# Side-chain substitutions in a minibinder for a nucleotidyl transferase domain

The target was a bacterial polymerase nucleotidyl transferase domain-containing protein.

Target sequence: MRRTDILNVLRQHLPMLRERFGVRELAVFGSTARDEASDRSDIDVLVTFETGAHVGFFKLAELKDFLEGALGMPVDLLTPASLHPRIRDRVLKEAVRAG

Starting binder: SKEIIRRLKAAFEFLIKVFSRFPDLSKKQQENKKWAEDKLAEAENGELKVNSENLRKLKETIESVDKLLKENGMDYGGVPPDLLEYIDELIAQQ

Folding the sequences together gives this model.
């Protein structure tokens, strides 16, 4: 899938993701954001949540499963806090927002 | 049950993913990653035993990952509390 195809799928679902999961922002990063991903690459997705959403481990796992189903590809779902500090600033700069 | 297996699979997948983000795992960390990979495969094949031994090892491995994340500044709150609470509940049911 091309970057624009991935972003369009994410944007299509974003209203439901906001309502059901408390998603504030959703973006792609890594090879997907650079439009260099192969069909065999995991899709790197960065998510932030609304203040007070209290998304725990199992809700995050549910979100990951949903995104994999919607995209038909493996998803590596991360929050900014789960990024290694060494790469965090670079990832945040390169991320391409779906919304 | 089916829900228990699904949740344990999510836990194994999480551990494997975290370990995979570190190129310089210790020998013990590599063993723990392999253990998690074996358990995920067992869960996928319907062969995972939900027993005290596996649950305690899972808890120990989650705690090891929490330490690894904190030592590297990768999680402001460590492993999410609901995961450990769930594993503790399962252990108590044994």
């Amino acid at each position: 899938m091309r970057r624009t195809d991935i972003l369009n799928v994410l944007r299509q679902h974003l209203p439901m993701l906001r309502e059901r999961f408390g998603v504030r922002e959703l973006a792609v990063f890594g090879s997907t954001a650079r439009d260099e991903a192969s069909d065999r690459s995991d899709i790197d997705v960065l998510v932030t949540f609304e203040t007070g959403a209290h998304v725990g481990f199992f809700k995050l796992a549910e979100l990951k499963d949903f995104l994999e189903g919607a995209l038909g590809m493996p998803v590596d779902l991360l929050t900014p806090a789960s990024l290694h500090p060494r790469i965090r600033d670079r990832v945040l700069k390169e991320a391409v927002r779906a919304g | 049950s089916k829900e228990i297996i699904r949740r344990l699979k999510a836990a194994f997948e999480f551990l494997i993913k975290v370990f995979s983000r570190f190129p310089d795992l210790s020998k013990k960390q590599q063993e723990n990653k392999k253990w998690a990979e074996d358990k995920l495969a067992e869960a996928e094949n319907g062969e995972l035993k939900v027993n005290s031994e596996n649950l305690r090892k899972l808890k120990e491995t989650i705690e090891s990952v929490d330490k690894l994340l904190k030592e590297n500044g990768m999680d402001y709150g460590g492993v999410p509390p609901d995961l450990l609470e769930y594993i503790d509940e399962l252990i108590a049911q044994q």

Binding was never measured; every structure and outcome here is a computed prediction.

## Round 1

With Arg21His, Tyr76Lys and Asp82Glu applied, predicted binding was roughly maintained. Binder position 21, in helix 1, lost its salt bridge to target Asp76, while loop position 76 made no lasting contact either way. In helix 4, Glu82 kept a hydrogen bond to the target's Phe57 backbone but traded the one to Phe58 for packing. The binder shifted, breaking its Lys17 salt bridge to target Asp42, and the contacts leave the even result unexplained. The starting design remained the current lead.

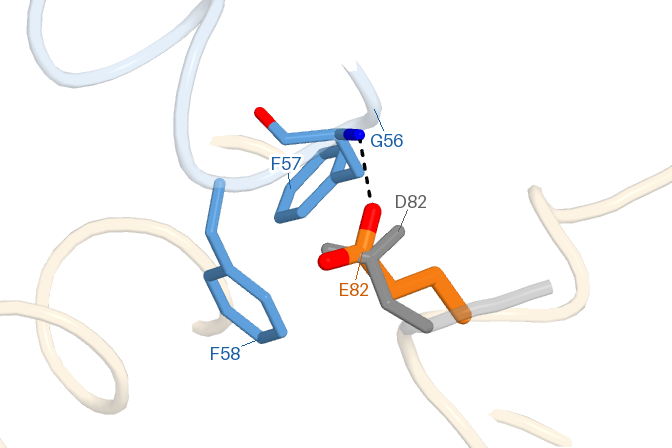
Asp82Glu beside target Gly56, Phe57 and Phe58, with the old side chain gray, the new one orange and target residues blue. The close-ups each come from a single predicted structure, whose polar contacts are dashed; some don't hold up in repeat predictions, and the text doesn't count them.

## Round 2

Arg6Lys, Gly78Glu and Asp82His: predicted binding improved greatly over the current lead. Binder Lys6 and Glu78 now grazed target Asp65 and His54, respectively. His82 kept only the packing on target Gly56 and the hydrogen bond to the Phe57 backbone. Binder Asp75 and Val79 settled against target Ala81 and Gly56, though Leu83 left Phe58. A closer fit of the loop and helix 4 may have helped, but no substitution could be credited alone. All three were carried forward.

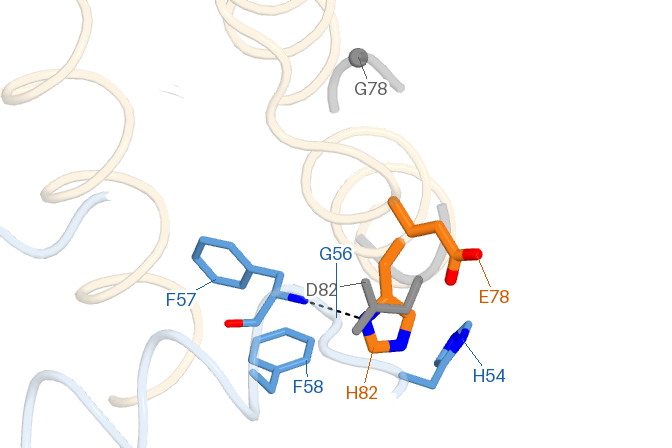
Asp82His and Gly78Glu near target His54, Gly56, Phe57 and Phe58.

## Round 3

For Glu13Asp, Phe22Tyr and Leu83Val, predicted binding went down sharply. The variant could not be placed reliably and was dropped. In the current lead, binder Glu13 paired with target Lys64, Phe22 brushed His84, and Leu83 rested on Phe57. The shorter Asp and Val may have fallen short of their partners.

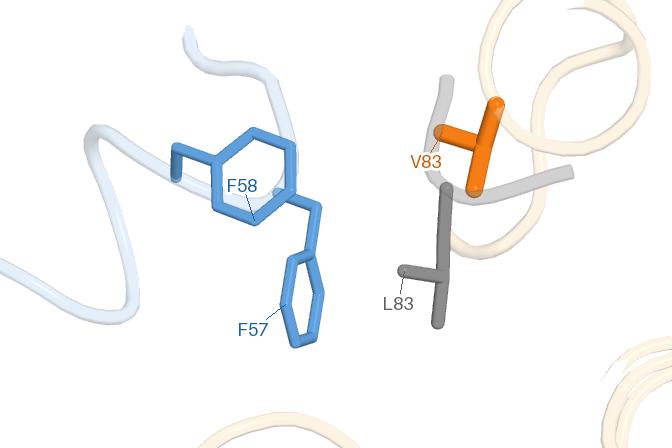
Leu83Val near target Phe57 and Phe58, with the variant overlaid on the earlier pose.

## Round 4

Arg7Gln, Arg21Tyr and Leu83Asn were a large predicted loss for binding, leaving no trustworthy complex. Binder Arg7 had lain against target Phe58, and Arg21 against Leu78 while pairing with Asp76. Tyrosine cannot form that salt bridge, and a polar Asn83 would poorly suit the target's Phe57 ring. The set was discarded.

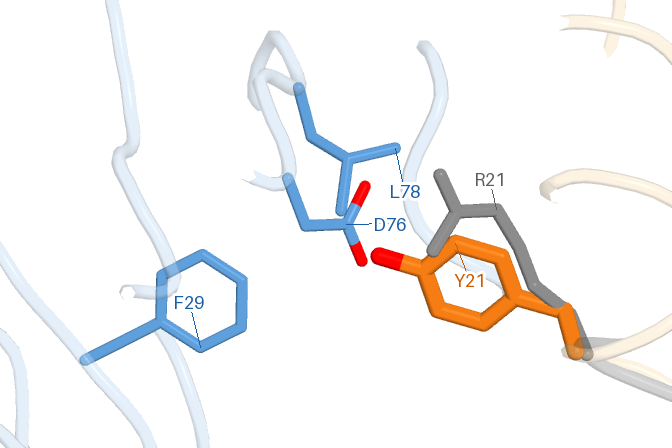
Arg21Tyr near target Phe29, Asp76 and Leu78, with the variant overlaid on the earlier pose.

## Round 5

The Arg21Asn, Asn72His and Met74Asn variant lost much of its predicted affinity and was set aside. None of the new side chains held contact, so binder position 21 gave up target Asp76 and Leu78, and loop position 74 gave up His84. The binder moved: its Lys17 switched from target Asp42 to Asp76, and its Gly73 backbone lost a hydrogen bond to Arg88. New packing on target Phe57 and Phe58 apparently did not compensate.

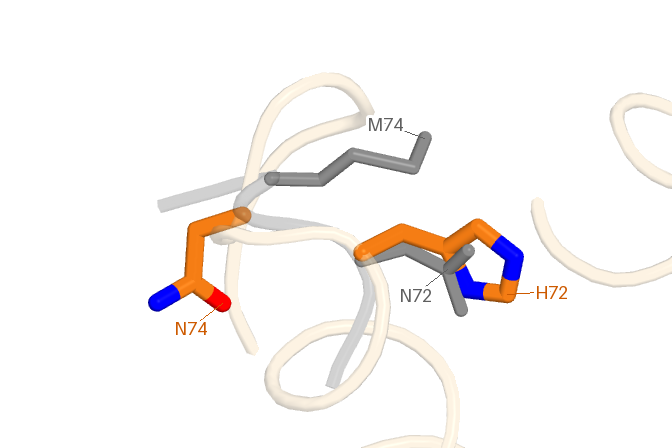
Met74Asn and Asn72His, with the old binder overlaid on the new pose and no target residue near enough to draw.

## Round 6

With Tyr76Trp applied, binding was expected to stay about the same. Binder Tyr76 had come to rest on target Ser82, and the larger indole also reached Leu60 and Leu78. Binder Val79 lost contact with target Gly56, perhaps offsetting that extra packing. The current lead kept tyrosine.

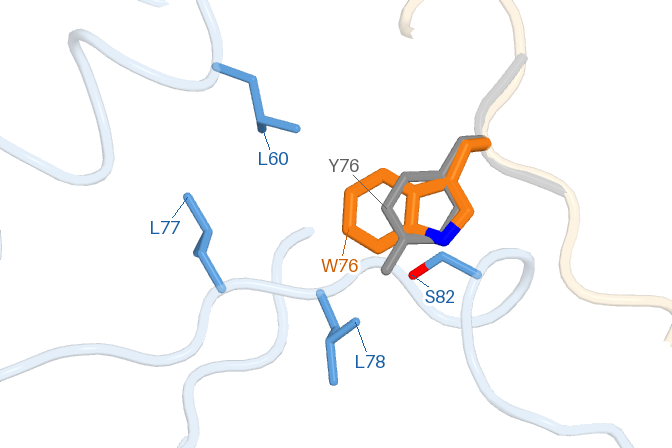
Tyr76Trp among target Leu60, Leu77, Leu78 and Ser82.

## Round 7

Tyr76Gln: predicted binding deteriorated steeply versus the current lead. Glutamine only skimmed target Ser82, and binder Val79 again left Gly56, this time with nothing in exchange. An aromatic ring seemed useful once position 76 touched the target, which it had not done in round 1. Tyrosine stayed.

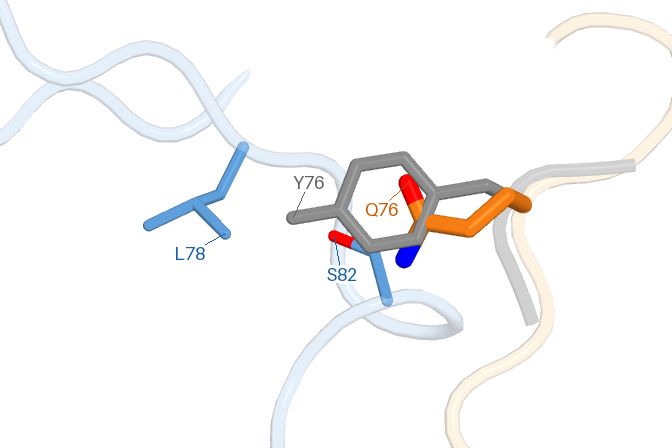
Tyr76Gln near target Leu78 and Ser82.

## Round 8

For Arg7Leu, Lys17Phe and Leu83Ile, predicted binding fell heavily, and no dependable pose emerged. Phenylalanine removed the charge with which binder Lys17 had paired with target Asp42 while lying against Asp76. The other substitutions reshaped side chains touching target Phe58 and Phe57, so the cause remained open. None was kept.

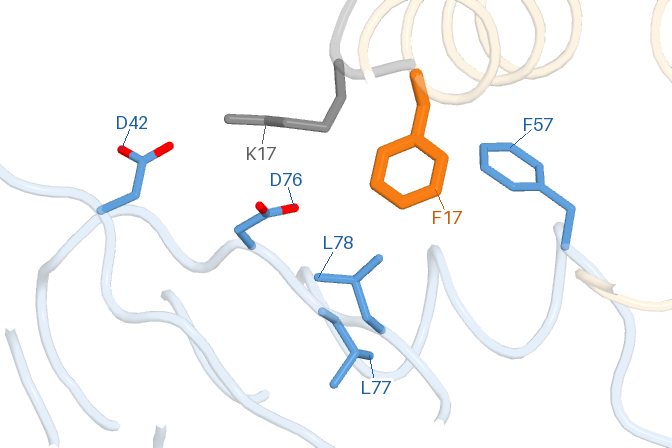
Lys17Phe near target Asp42, Phe57, Asp76, Leu77 and Leu78.

## Round 9

Glu13Pro, Phe14Trp and Glu78Asp were a major loss for predicted binding, with the binder's placement uncertain. Proline removed the partner of target Lys64 and could have kinked helix 1. Tryptophan may have crowded the spot where binder Phe14 met target Phe57. The current lead stood.

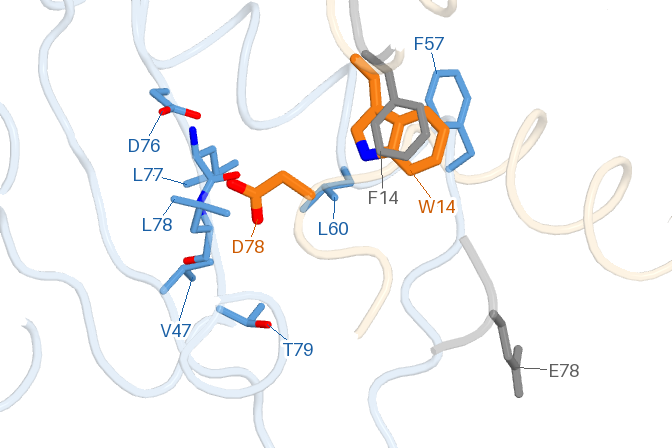
Glu78Asp and Phe14Trp near target Phe57, Leu60 and Leu78, with the variant overlaid on the earlier pose.

## Round 10

The Phe22Gly, Glu78Arg and His82Leu variant lost considerable predicted affinity and had no credible pose. Leucine could not replace the hydrogen bond from binder His82 to the target's Phe57 backbone. The variant also reversed a charge beside target His54 and removed a ring near His84. It was not carried forward.

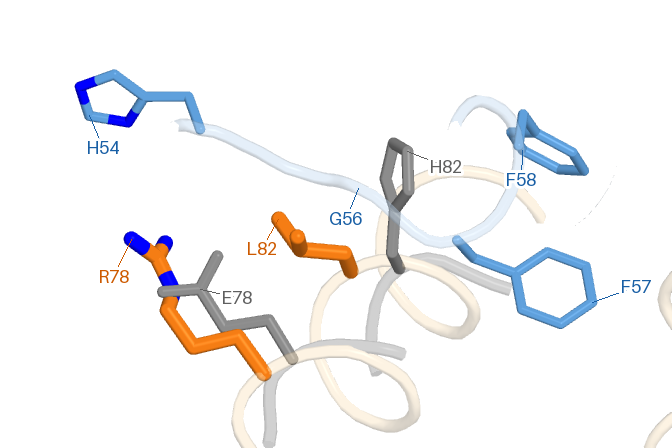
His82Leu and Glu78Arg near target His54, Gly56, Phe57 and Phe58.

## Round 11

With Met74Leu applied, predicted binding was strongly reduced. Leucine still touched target His84 and added Leu83, but binder Lys17 and Val79 lost their packing on target Asp76 and Gly56. The local contacts did not explain so large a drop; possibly the binder seated better with flexible, unbranched methionine, which was retained.

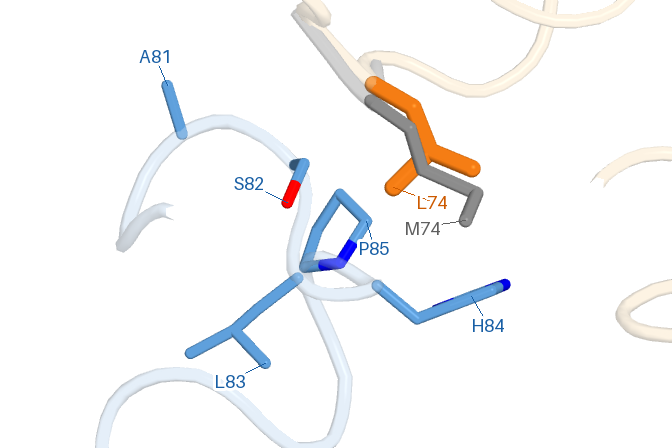
Met74Leu beside target residues Ala81 through Pro85.

## Round 12

Glu3Met: predicted binding held steady versus the current lead. Neither side chain at this early helix 1 position engaged the target, which probably explained the indifference. Glutamate stayed.

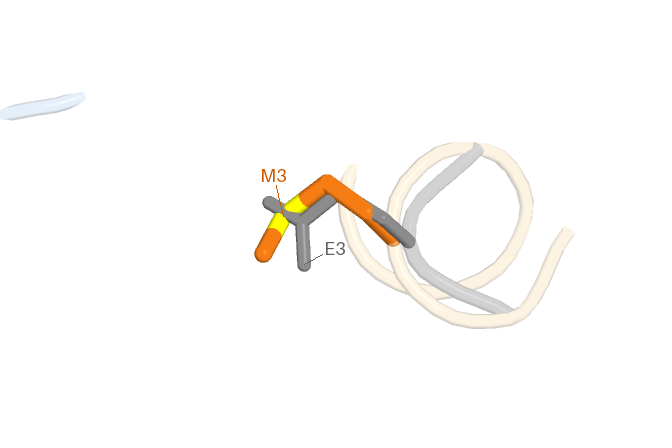
Glu3Met, with no target residue near enough to draw.

## Round 13

For Tyr76Asp, Glu78Lys and His82Phe, predicted binding dropped far, and the complex could not be modelled with confidence. The binder lost its ring against target Ser82, its acid near His54 and its side-chain hydrogen bond to the Phe57 backbone. Any of these could have mattered, and all were rejected.

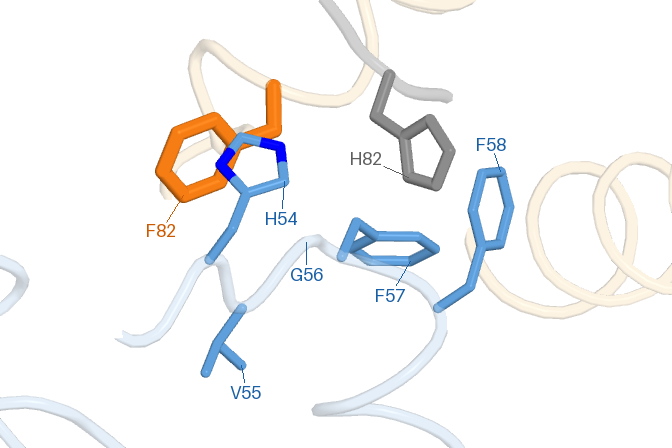
His82Phe beside target residues His54 through Phe58.

## Round 14

His82Glu was a predicted gain for binding. Glutamate kept histidine's contacts with target Gly56 and the Phe57 backbone, and added both packing and a backbone hydrogen bond at Phe58. A carboxylate suits the exposed NH groups at the start of a helix, which plausibly explained the gain. The starting Asp82 had made similar bonds, and in round 1 other substitutions had obscured glutamate's own effect. This variant became the current lead.

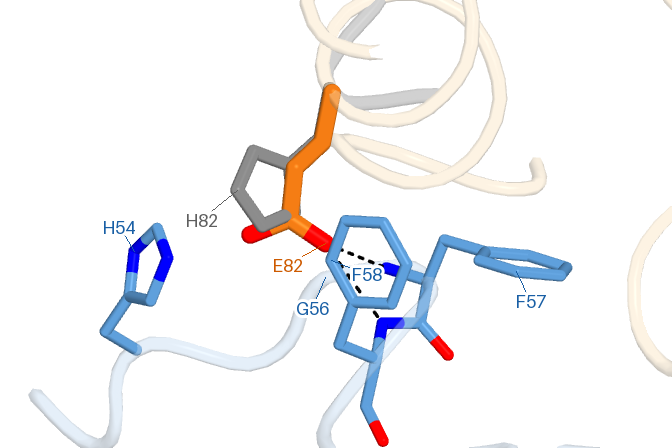
His82Glu near target His54, Gly56, Phe57 and Phe58.

## Round 15

The Tyr86Asn variant lost a great deal of predicted affinity. Asparagine in helix 4 still touched target Phe58, but a small amide probably covered that ring less well. Farther away, binder Glu13 lost its salt bridge to target Lys64, and Lys17 its packing on Asp76. Tyrosine was kept.

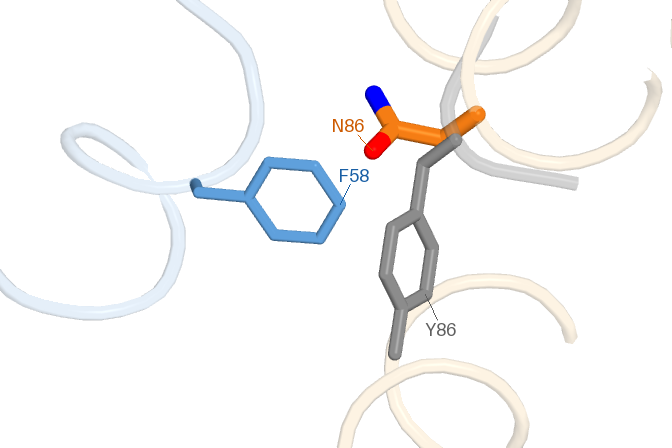
Tyr86Asn against target Phe58.

## Round 16

With Met74Ala, Glu78Gly and Tyr86Phe applied, modelled binding was much reduced. Binder Phe86 still met target Phe58, but Ala74 no longer reached His84, and Gly78 gave up light contacts from His54 through Phe57. In the altered pose, binder Glu13 left target Lys64 for a likely repulsive spot near Asp65, and Lys17 swapped Asp42 for Asp76. The current lead was unchanged.

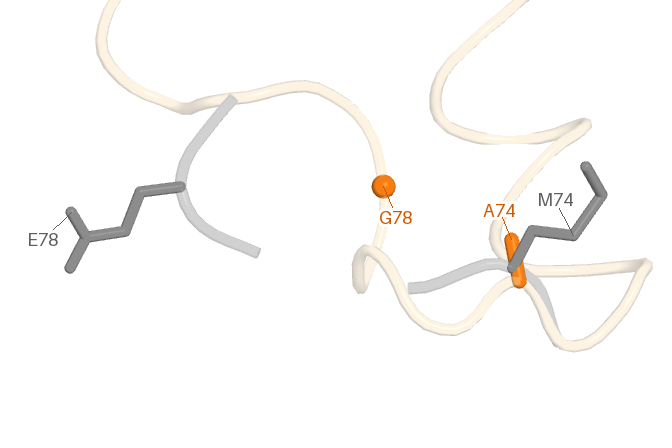
Met74Ala and Glu78Gly, with the old binder overlaid on the new pose and no target residue near enough to draw.

## Round 17

Arg7Leu, Lys17His and Met74Thr: predicted binding deteriorated severely, with no reliable placement. Largely neutral histidine was a poor partner for target Asp42, and shorter side chains at binder positions 7 and 74 may have missed target Phe58 and His84. These substitutions were dropped.

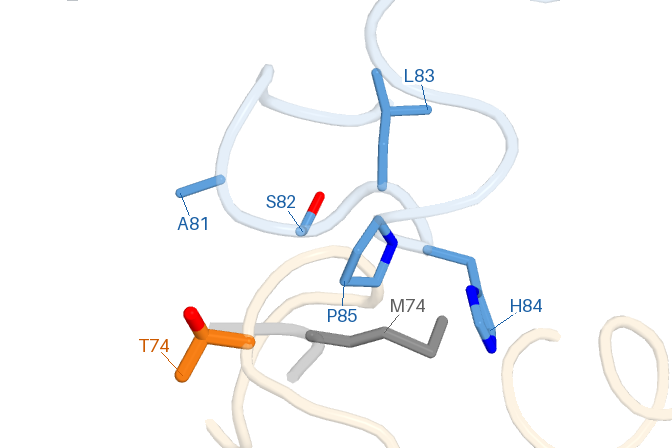
Met74Thr near target residues Ala81 through Pro85, with the variant overlaid on the earlier pose.

## The resulting design and the target's preferences

The best design came from round 14 and differed from the start by Arg6Lys, Gly78Glu and Asp82Glu. Its interface was modelled with confidence, and its predicted binding was far better than the start's.

Final binder: SKEIIKRLKAAFEFLIKVFSRFPDLSKKQQENKKWAEDKLAEAENGELKVNSENLRKLKETIESVDKLLKENGMDYGEVPPELLEYIDELIAQQ

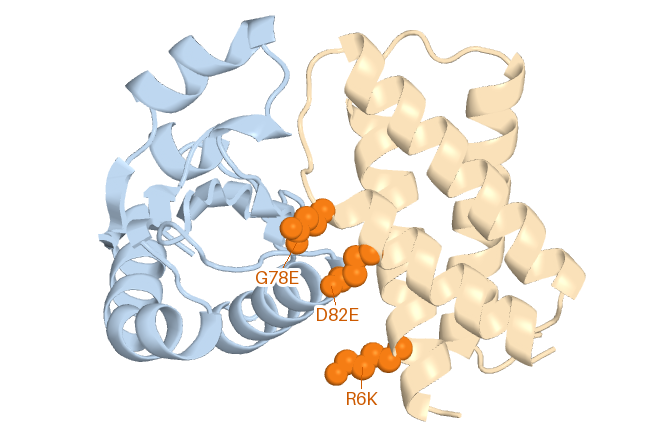
The final complex, with the target pale blue, the binder pale orange and side chains differing from the start as orange spheres.

The predictions favored covering the target's aromatic patch, Phe57 with binder Ala10, Phe14, Val79 and Leu83, and Phe58 with Arg7 and Tyr86. At binder position 82, they preferred glutamate to histidine, hydrogen-bonded to the backbone of both phenylalanines.

In the loop, they favored Met74 against target His84 and an aromatic residue at position 76 against Ser82, alongside backbone bonds from binder Gly73 to target Arg88 and from Asp75 to Ala81 and Ser82. Helix 1 supplied complementary charges: Glu13 for target Lys64, Lys17 for Asp42 and Arg21 for Asp76. These were changed only in combinations, so their individual worth remained uncertain.

The clearest things to avoid were leucine at binder position 74, glutamine at 76 and asparagine at 86. With less certainty, the predictions also disfavored replacing Leu83, removing helix 1's interface charges, or putting a nonpolar side chain at 82.